The target was a bacterial polymerase nucleotidyl transferase domain-containing protein.

Target sequence: MPLGLNVDGNRLRDLCRRYRVAKLELFGSRAKGTARADSDVDLLVTFETGQTPGLEFFGLAMDLEALFEHPVDLFTRSSVERSPNPIKRQSILASTEPLYDRAA

Starting minibinder sequence: MSKFERMKLLYLLYKKQDEESLREFKKAAREFLRELDLDDFTPEQLINMLEKFKEMGMTELVKAMAEKILSEADIYGYSEKFKERIREIANS

The two are predicted to dock like this:
């Protein structure tokens, strides 16, 4: 992991499959290379079409936290893309790094 | 309590499904609503959360959350179809 994360790729794939995740991306300090060892893991998730969960979204966040062994902030990519705040959109979407892609 | 910690608490309480956890879930859900930032969620996520809260009998929370969503709708450009769905959930 170029960002100092040690993540079992099989476990990540299995977790993403269970939650019907199409894509998972890093953003924030770890994607920019400015993270400290104890920094949160900032993640953007894209679900398979029509598979966006309600409360189980929070379950995914907890399971990712357990997997990465760091606090996780989880957002859907589409919630960021829809944000009326242009600074939020630019700061988050300009520097992402893929962690999981179902199509890959 | 941070936003992430509150989300985690809600999910843990939801998963337990016992009577004491349900009471604590309702309390935690009220706190979640008080701090809710609609910028953090898609319309689909908001609908799915409202439907779950309604299934759990949290009628007043559903109405309050729906009111917040509708009152901020112009800020987020919510469609008329979405707004009508929110009204249906709150009033049914």
């Amino acid at each position: 992991m170029p960002l100092g994360l040690n993540v079992d790729g099989n476990r990540l794939r299995d977790l993403c499959r269970r939650y019907r995740v199409a894509k998972l991306e890093l953003f924030g300090s770890r994607a920019k290379g400015t993270a400290r060892a104890d920094s949160d893991v900032d993640l953007l998730v894209t679900f398979e079409t029509g598979q966006t969960p309600g409360l189980e979204f929070f379950g995914l966040a907890m399971d990712l936290e357990a997997l990465f062994e760091h606090p996780v902030d989880l957002f859907t990519r589409s919630s960021v893309e829809r944000s009326p705040n242009p600074i939020k959109r630019q700061s988050i979407l300009a520097s992402t790094e893929p962690l999981y892609d179902r199509a890959a | 309590m941070s936003k992430f910690e509150r989300m985690k608490l809600l999910y843990l309480l939801y998963k337990k499904q016992d009577e004491e956890s349900l009471r604590e879930f309702k309390k935690a859900a009220r706190e979640f609503l008080r701090e809710l930032d609609l910028d953090d969620f898609t319309p689909e996520q908001l609908i799915n959360m409202l439907e779950k809260f309604k299934e759990m009998g949290m009628t007043e929370l559903v109405k309050a959350m729906a009111e917040k969503i509708l009152s901020e709708a112009d800020i987020y450009g919510y469609s008329e179809k979405f707004k009508e769905r929110i009204r249906e959930i709150a009033n049914s």

Nothing was measured in a lab: the structures and the effect of each substitution were all computer predictions.

## Mutant 1: D39→Y

D39→Y replaced a binder loop aspartate that hydrogen-bonded to target S83 and held target K88 through a salt bridge and a backbone hydrogen bond. The predicted verdict was a greatly impaired binder.

The tyrosine lay against target S83 and P84 but made none of those polar bonds. Binder T42 also lost touch with target S78, and binder Y76 with target P84. A neutral ring probably could not stand in for a negative charge facing a lysine. The starting design remained the parent sequence.

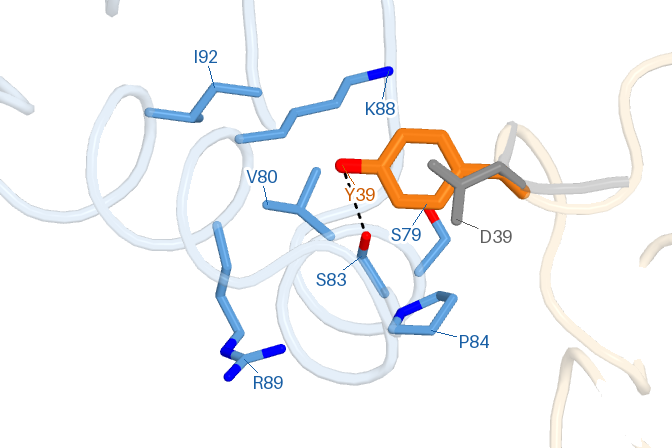
D39→Y near target S83, P84 and K88, with the old side chain gray, the new one orange and target residues blue. These views use one predicted model apiece and draw its polar contacts as dashes; the discussion ignores those that don't recur across predictions.

## Mutant 2: E44→S

E44→S shortened a glutamate in the binder's third helix that rested against target T52 and hydrogen-bonded to it. With this substitution engineered in, the target was predicted to find the binder a looser partner.

Serine still touched T52, but the hydrogen bond was gone. Its hydroxyl can form such bonds, so the likely problem was its shorter reach.

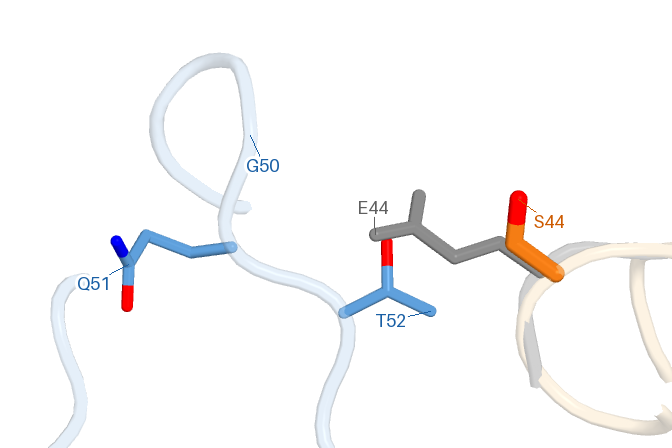
E44→S beside target G50, Q51 and T52.

## Mutant 3: L12→Y

L12→Y put an aromatic ring in the binder's first helix, where leucine had leaned on target M62. The substitution was worth a look because it left predicted binding about where it was.

Tyrosine met the same methionine and found no new partner, suggesting that either side chain supplied enough nonpolar surface. The parent sequence kept its leucine.

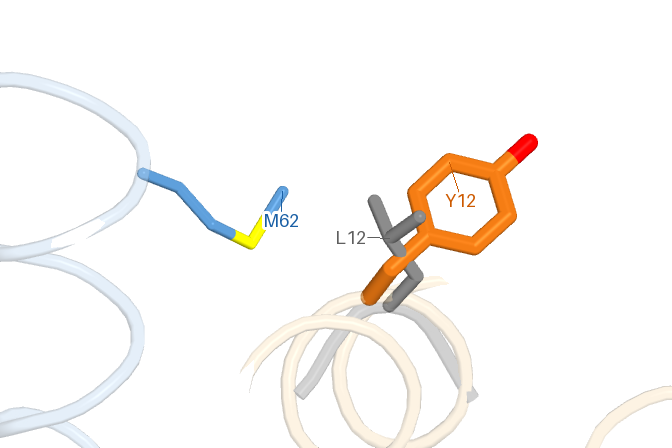
L12→Y next to target M62.

## Mutant 4: F4→M

F4→M exchanged a phenylalanine in the binder's first helix that only grazed target D73. Carrying it, the binder formed a predicted interaction stronger than that of the parent sequence.

Methionine settled against D73, and binder K8 gained contact with target A61. A flexible, unbranched side chain may have fitted this surface more easily than a rigid ring. This mutant became the parent sequence.

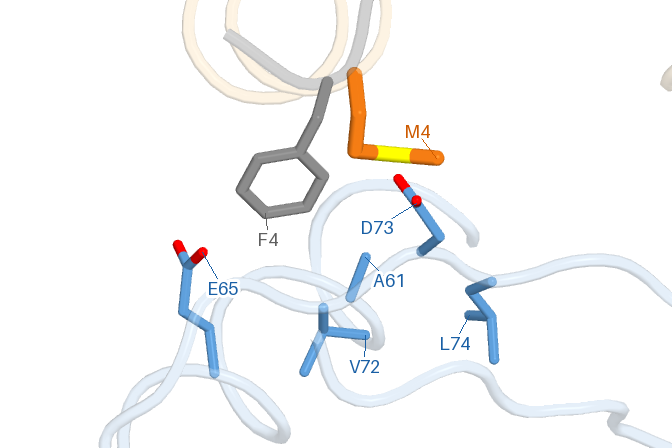
F4→M among target A61, E65, V72, D73 and L74.

## Mutant 5: K8→F

K8→F removed a lysine from the binder's first helix that lay along target A61 and M62, formed a salt bridge with target E65 and hydrogen-bonded to the backbone of target V72. The computed verdict was a severely impaired binder.

The mutant could not be placed reliably on the target, so its contacts were unknown. Lysine combines a nonpolar stem with a charged tip, and phenylalanine could presumably imitate only the stem.

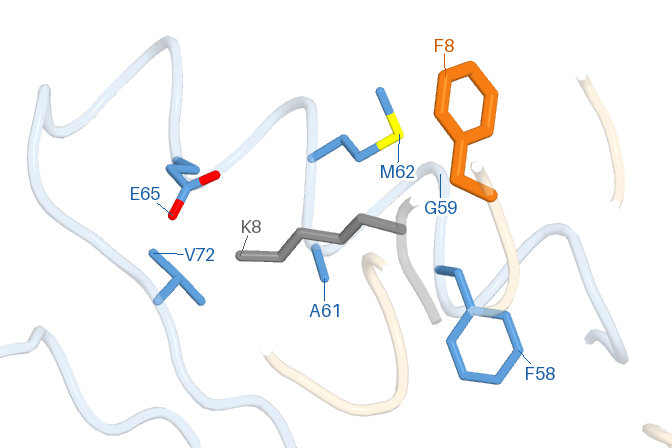
K8→F, with the mutant laid onto the parent sequence's pose, near target A61, M62, E65 and V72.

## Mutant 6: D39→T

D39→T placed a small, neutral, polar residue in the binder loop, where aspartate bonded to target S83 and K88. With threonine built in, the target was expected to find the binder a far looser partner.

Threonine touched only target P84. Binder Y76 also lost its backbone hydrogen bond to target R82 and binder K8 left target A61, although binder Y11 picked up target M62. Since a small residue fared as poorly as tyrosine, lost charge seemed a better explanation than crowding.

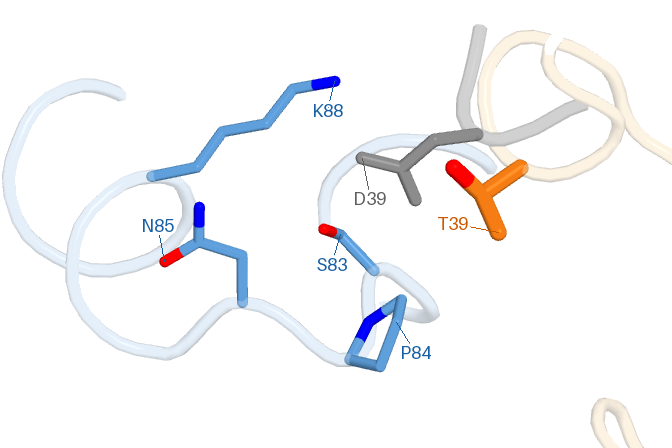
D39→T beside target S83, P84, N85 and K88.

## Mutant 7: D39→E

D39→E kept the binder's negative charge facing target S83 and K88 but lengthened the side chain by one carbon. It merited attention because it impaired predicted binding, though less drastically than the neutral replacements.

Glutamate preserved the hydrogen bond to S83 and the salt bridge with K88. However, the backbone hydrogen bond to K88 disappeared, as did the salt bridge from neighboring binder D40 to that lysine. The charge apparently did much of the work, while aspartate's shorter length suited the loop's geometry.

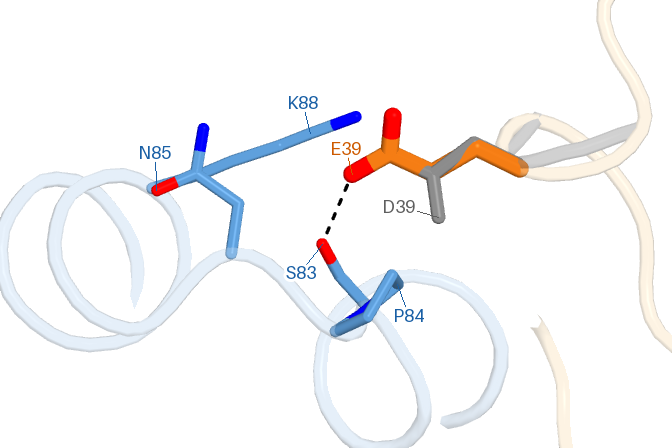
D39→E with target S83, P84, N85 and K88.

## Mutant 8: Y11→N

Y11→N replaced a tyrosine in the binder's first helix that spread over target L55, E56, F58 and G59 and hydrogen-bonded to E56. Carrying asparagine, the binder formed a modelled interaction far weaker than that of the parent sequence.

Asparagine reached only target F58 and M62, and a new backbone hydrogen bond between binder D40 and target S79 did not compensate. The broad ring probably mattered because it covered a largely nonpolar stretch of target helix, which a small amide would do poorly.

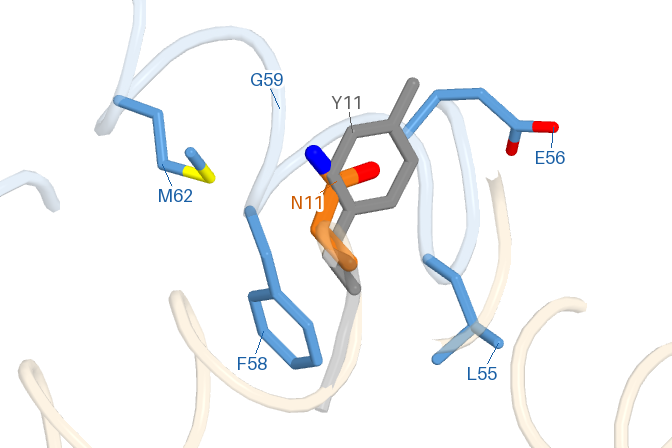
Y11→N against target L55, E56, F58, G59 and M62.

## Mutant 9: D40→K

D40→K reversed the charge of a binder loop residue that touched target F75 and formed a salt bridge with target K88. The verdict from the prediction was an impaired binder.

The lysine kept the F75 contact and gained a salt bridge with target D73, along with backbone-mediated hydrogen bonds to target L74 and S79. It gave up K88, however, and that pairing may have been worth more than the additions. A longer list of contacts need not mean a better interface.

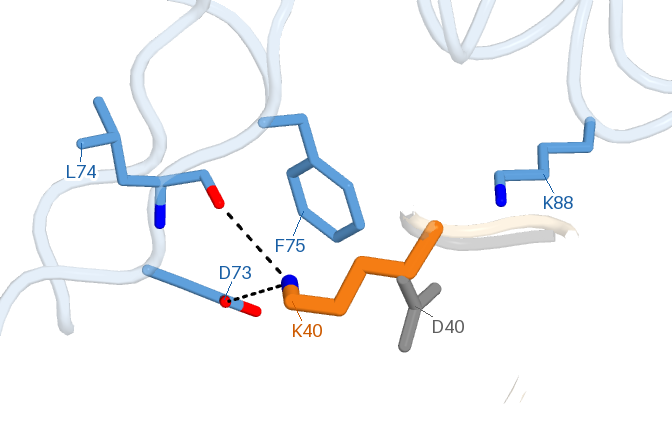
Binder D40→K near target D73, L74, F75 and K88.

## Mutant 10: E44→S

E44→S again removed the binder glutamate that hydrogen-bonded to target T52, this time in the parent sequence containing M4. Given this substitution, the target was predicted to hold the binder more loosely.

Serine made no hydrogen bond and now scarcely brushed T52. The same outcome in both backgrounds supported the idea that this position needed reach as well as polarity.

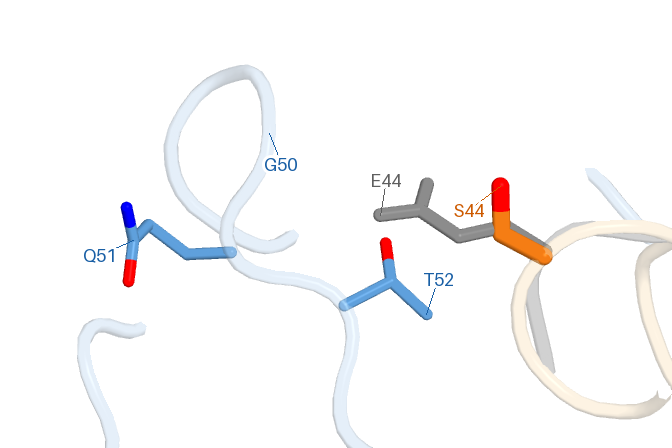
E44→S alongside target G50, Q51 and T52.

## Mutant 11: D40→Q

D40→Q put a neutral amide in place of the binder aspartate that met target F75 and K88. The substitution was instructive because it weakened computed binding.

Glutamine stayed against F75 without the salt bridge to K88, while binder E44 gained a hydrogen bond to the backbone of target T52. Both neutralizing and reversing the charge had now been unfavorable, which pointed to the attraction to K88 as the useful feature.

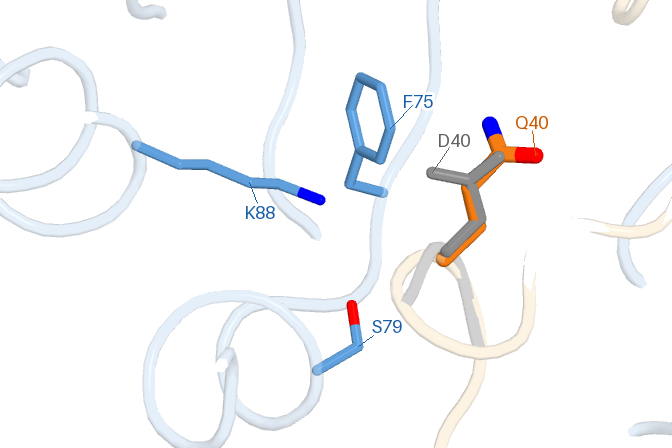
Binder D40→Q near target F75, S79 and K88.

## Mutant 12: M4→R

M4→R introduced a positive charge in the binder's first helix, where methionine rested on target D73. With arginine, the binder formed a predicted interaction stronger than that of the parent sequence.

Arginine made salt bridges with target D40 and D73, lay against target V72 and hydrogen-bonded to its backbone. Binder K8 shifted its packing from target A61 to E65. Arginine is long and flexible like methionine, and its charged tip probably complemented this acidic patch as neither earlier residue could. R4 was carried forward in the new parent sequence.

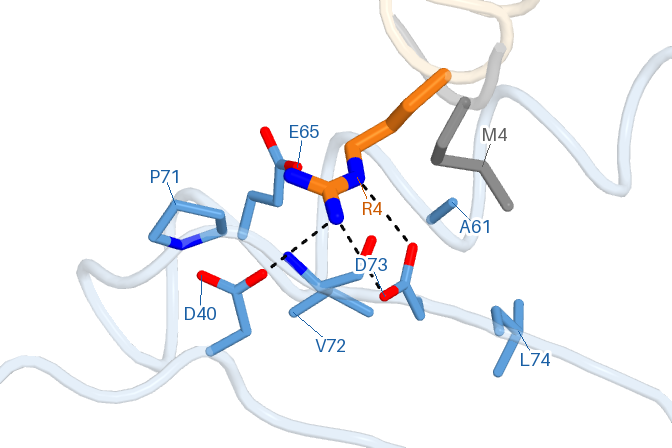
M4→R among target D40, E65, V72 and D73.

## Mutant 13: F32→Y

F32→Y added a hydroxyl to a ring in the binder's second helix that sat against target F58. The modelled verdict was a poorer binder than the parent sequence.

Tyrosine made only glancing contact with F58, and packing was also lost between binder R4 and target V72 and between binder K8 and target E65. Burying a hydroxyl without a partner is costly, which may have disfavored tyrosine in this nonpolar spot.

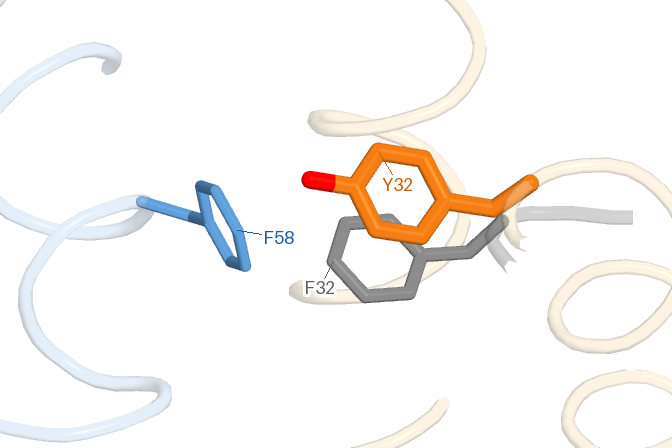
F32→Y next to target F58.

## Mutant 14: K15→G

K15→G removed a side chain in the binder's first helix that formed a salt bridge with target E56. Once glycine was engineered in, the target was expected to find the binder a looser partner.

Glycine had no consistent contact with the target, although binder R4 gained a salt bridge with target E65. The lost charge pair may have mattered, but it appeared in only some of the modelled complexes. Glycine's tendency to destabilize helices was another plausible cause.

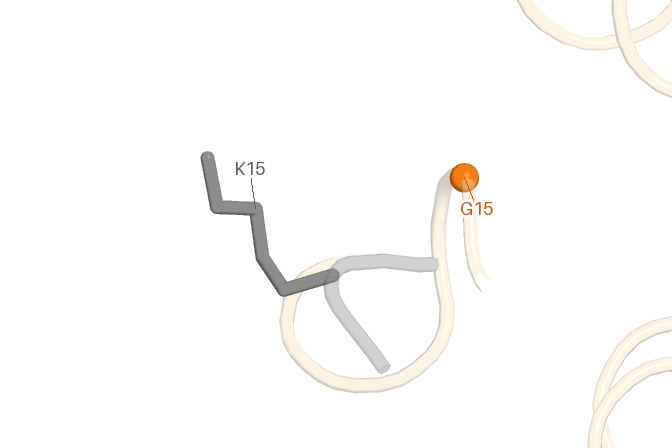
K15→G, with the old binder laid onto the new pose and no target residue near enough to draw.

## Mutant 15: D39→M

D39→M offered a flexible, nonpolar side chain in place of the binder aspartate bonded to target S83 and K88. It deserved a look because it sharply reduced predicted binding.

Methionine touched both residues but formed neither the hydrogen bond nor the salt bridge. Together with the tyrosine, threonine and glutamate mutants, this suggested that filling the space counted for little without a carboxylate.

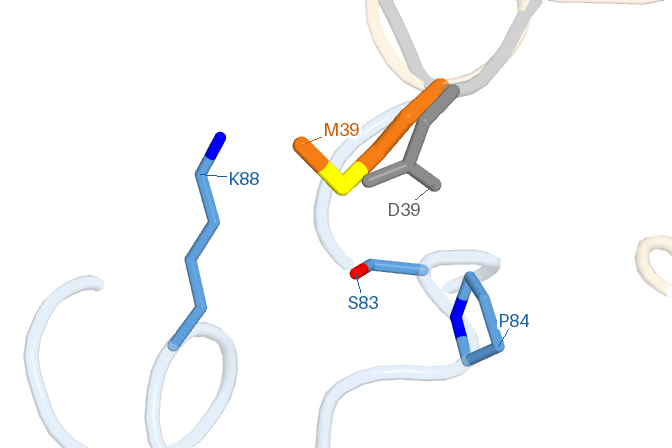
D39→M beside target S83, P84 and K88.

## Mutant 16: T42→D

T42→D added a negative charge to the binder loop, where threonine lay against target S78 and S79. Carrying it, the binder formed a computed interaction stronger than that of the parent sequence.

Aspartate kept those contacts and also reached target T76, hydrogen-bonding to it. Nearby, binder E44 gained contact with target G50, and binder Q45 with target F57 and T76. A carboxylate is a good acceptor for a hydroxyl-rich surface, and it may also have helped seat the start of the binder's third helix. This mutant became the parent sequence.

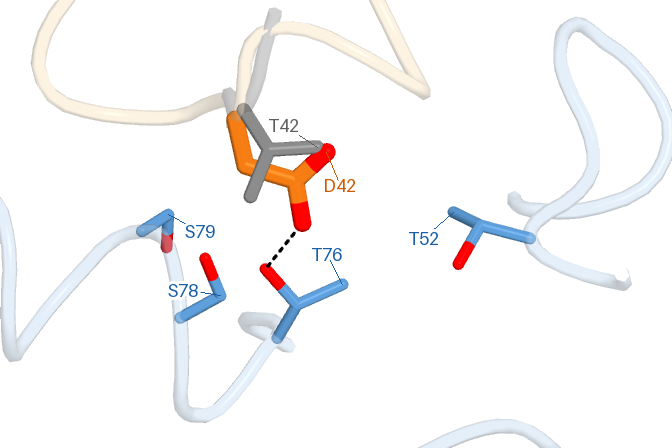
T42→D among target T52, T76, S78 and S79.

## Mutant 17: F25→W

F25→W enlarged an aromatic residue in the binder's second helix that touched target L55. The predicted verdict was an impaired binder.

Tryptophan made no lasting contact with the target, and binder F32 lost target F58, although binder K15 paired with target E56. The larger ring probably did not fit where phenylalanine had, disturbing the nonpolar packing around it. The substitution was not kept.

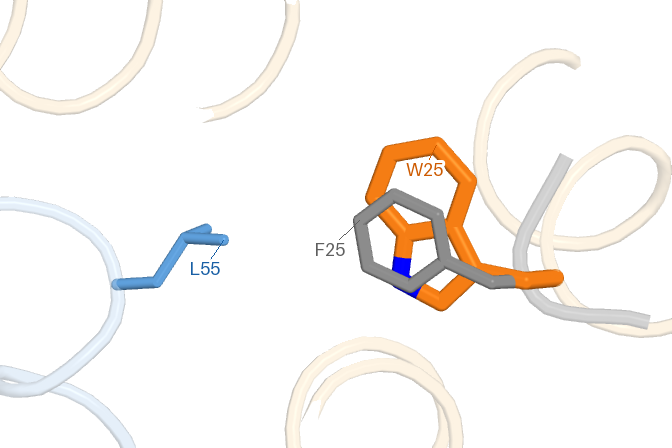
F25→W next to target L55.

## The resulting design

The best design overall was mutant 16, which differed from the start by F4→R (by way of methionine) and T42→D. Its predicted binding was far better than that of the starting design, and its interface was modelled with confidence.

Final sequence: MSKRERMKLLYLLYKKQDEESLREFKKAAREFLRELDLDDFDPEQLINMLEKFKEMGMTELVKAMAEKILSEADIYGYSEKFKERIREIANS

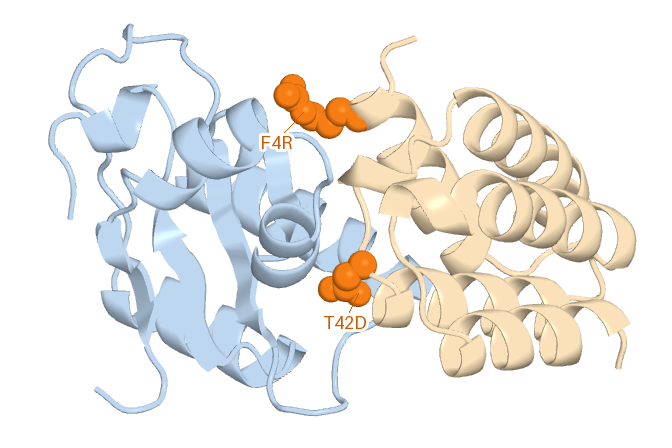
The whole final complex, with the target pale blue, the binder pale orange and the side chains from F4→R and T42→D as orange spheres.

## What this target wants from a binder

The predictions favored a nonpolar center flanked by matched charges. At the center, target L55 and F58 were covered by binder Y11, F25 and F32, each preferred to the one alternative tried. Binder M7, Y14, F41 and M49 also met this patch but were never varied, while position 12 accepted leucine or tyrosine against target M62.

Facing the target's acidic D40, E65 and D73, the predictions favored long, positive side chains: arginine at binder position 4 and lysine at 8. Lysine was also preferred to glycine at 15. In the binder loop they favored aspartates, at 39 and 40 for target K88 and at 42 for target T76, followed by a glutamate at 44 to reach target T52.

The changes most clearly to avoid, by predicted binding, were removing the charge at binder position 39, replacing binder K8 with phenylalanine and shrinking binder Y11 to asparagine. Less severe losses came from lengthening the acid at 39, neutralizing or reversing the charge at 40, shortening 44, putting glycine at 15, and making the rings at 25 and 32 larger or more polar.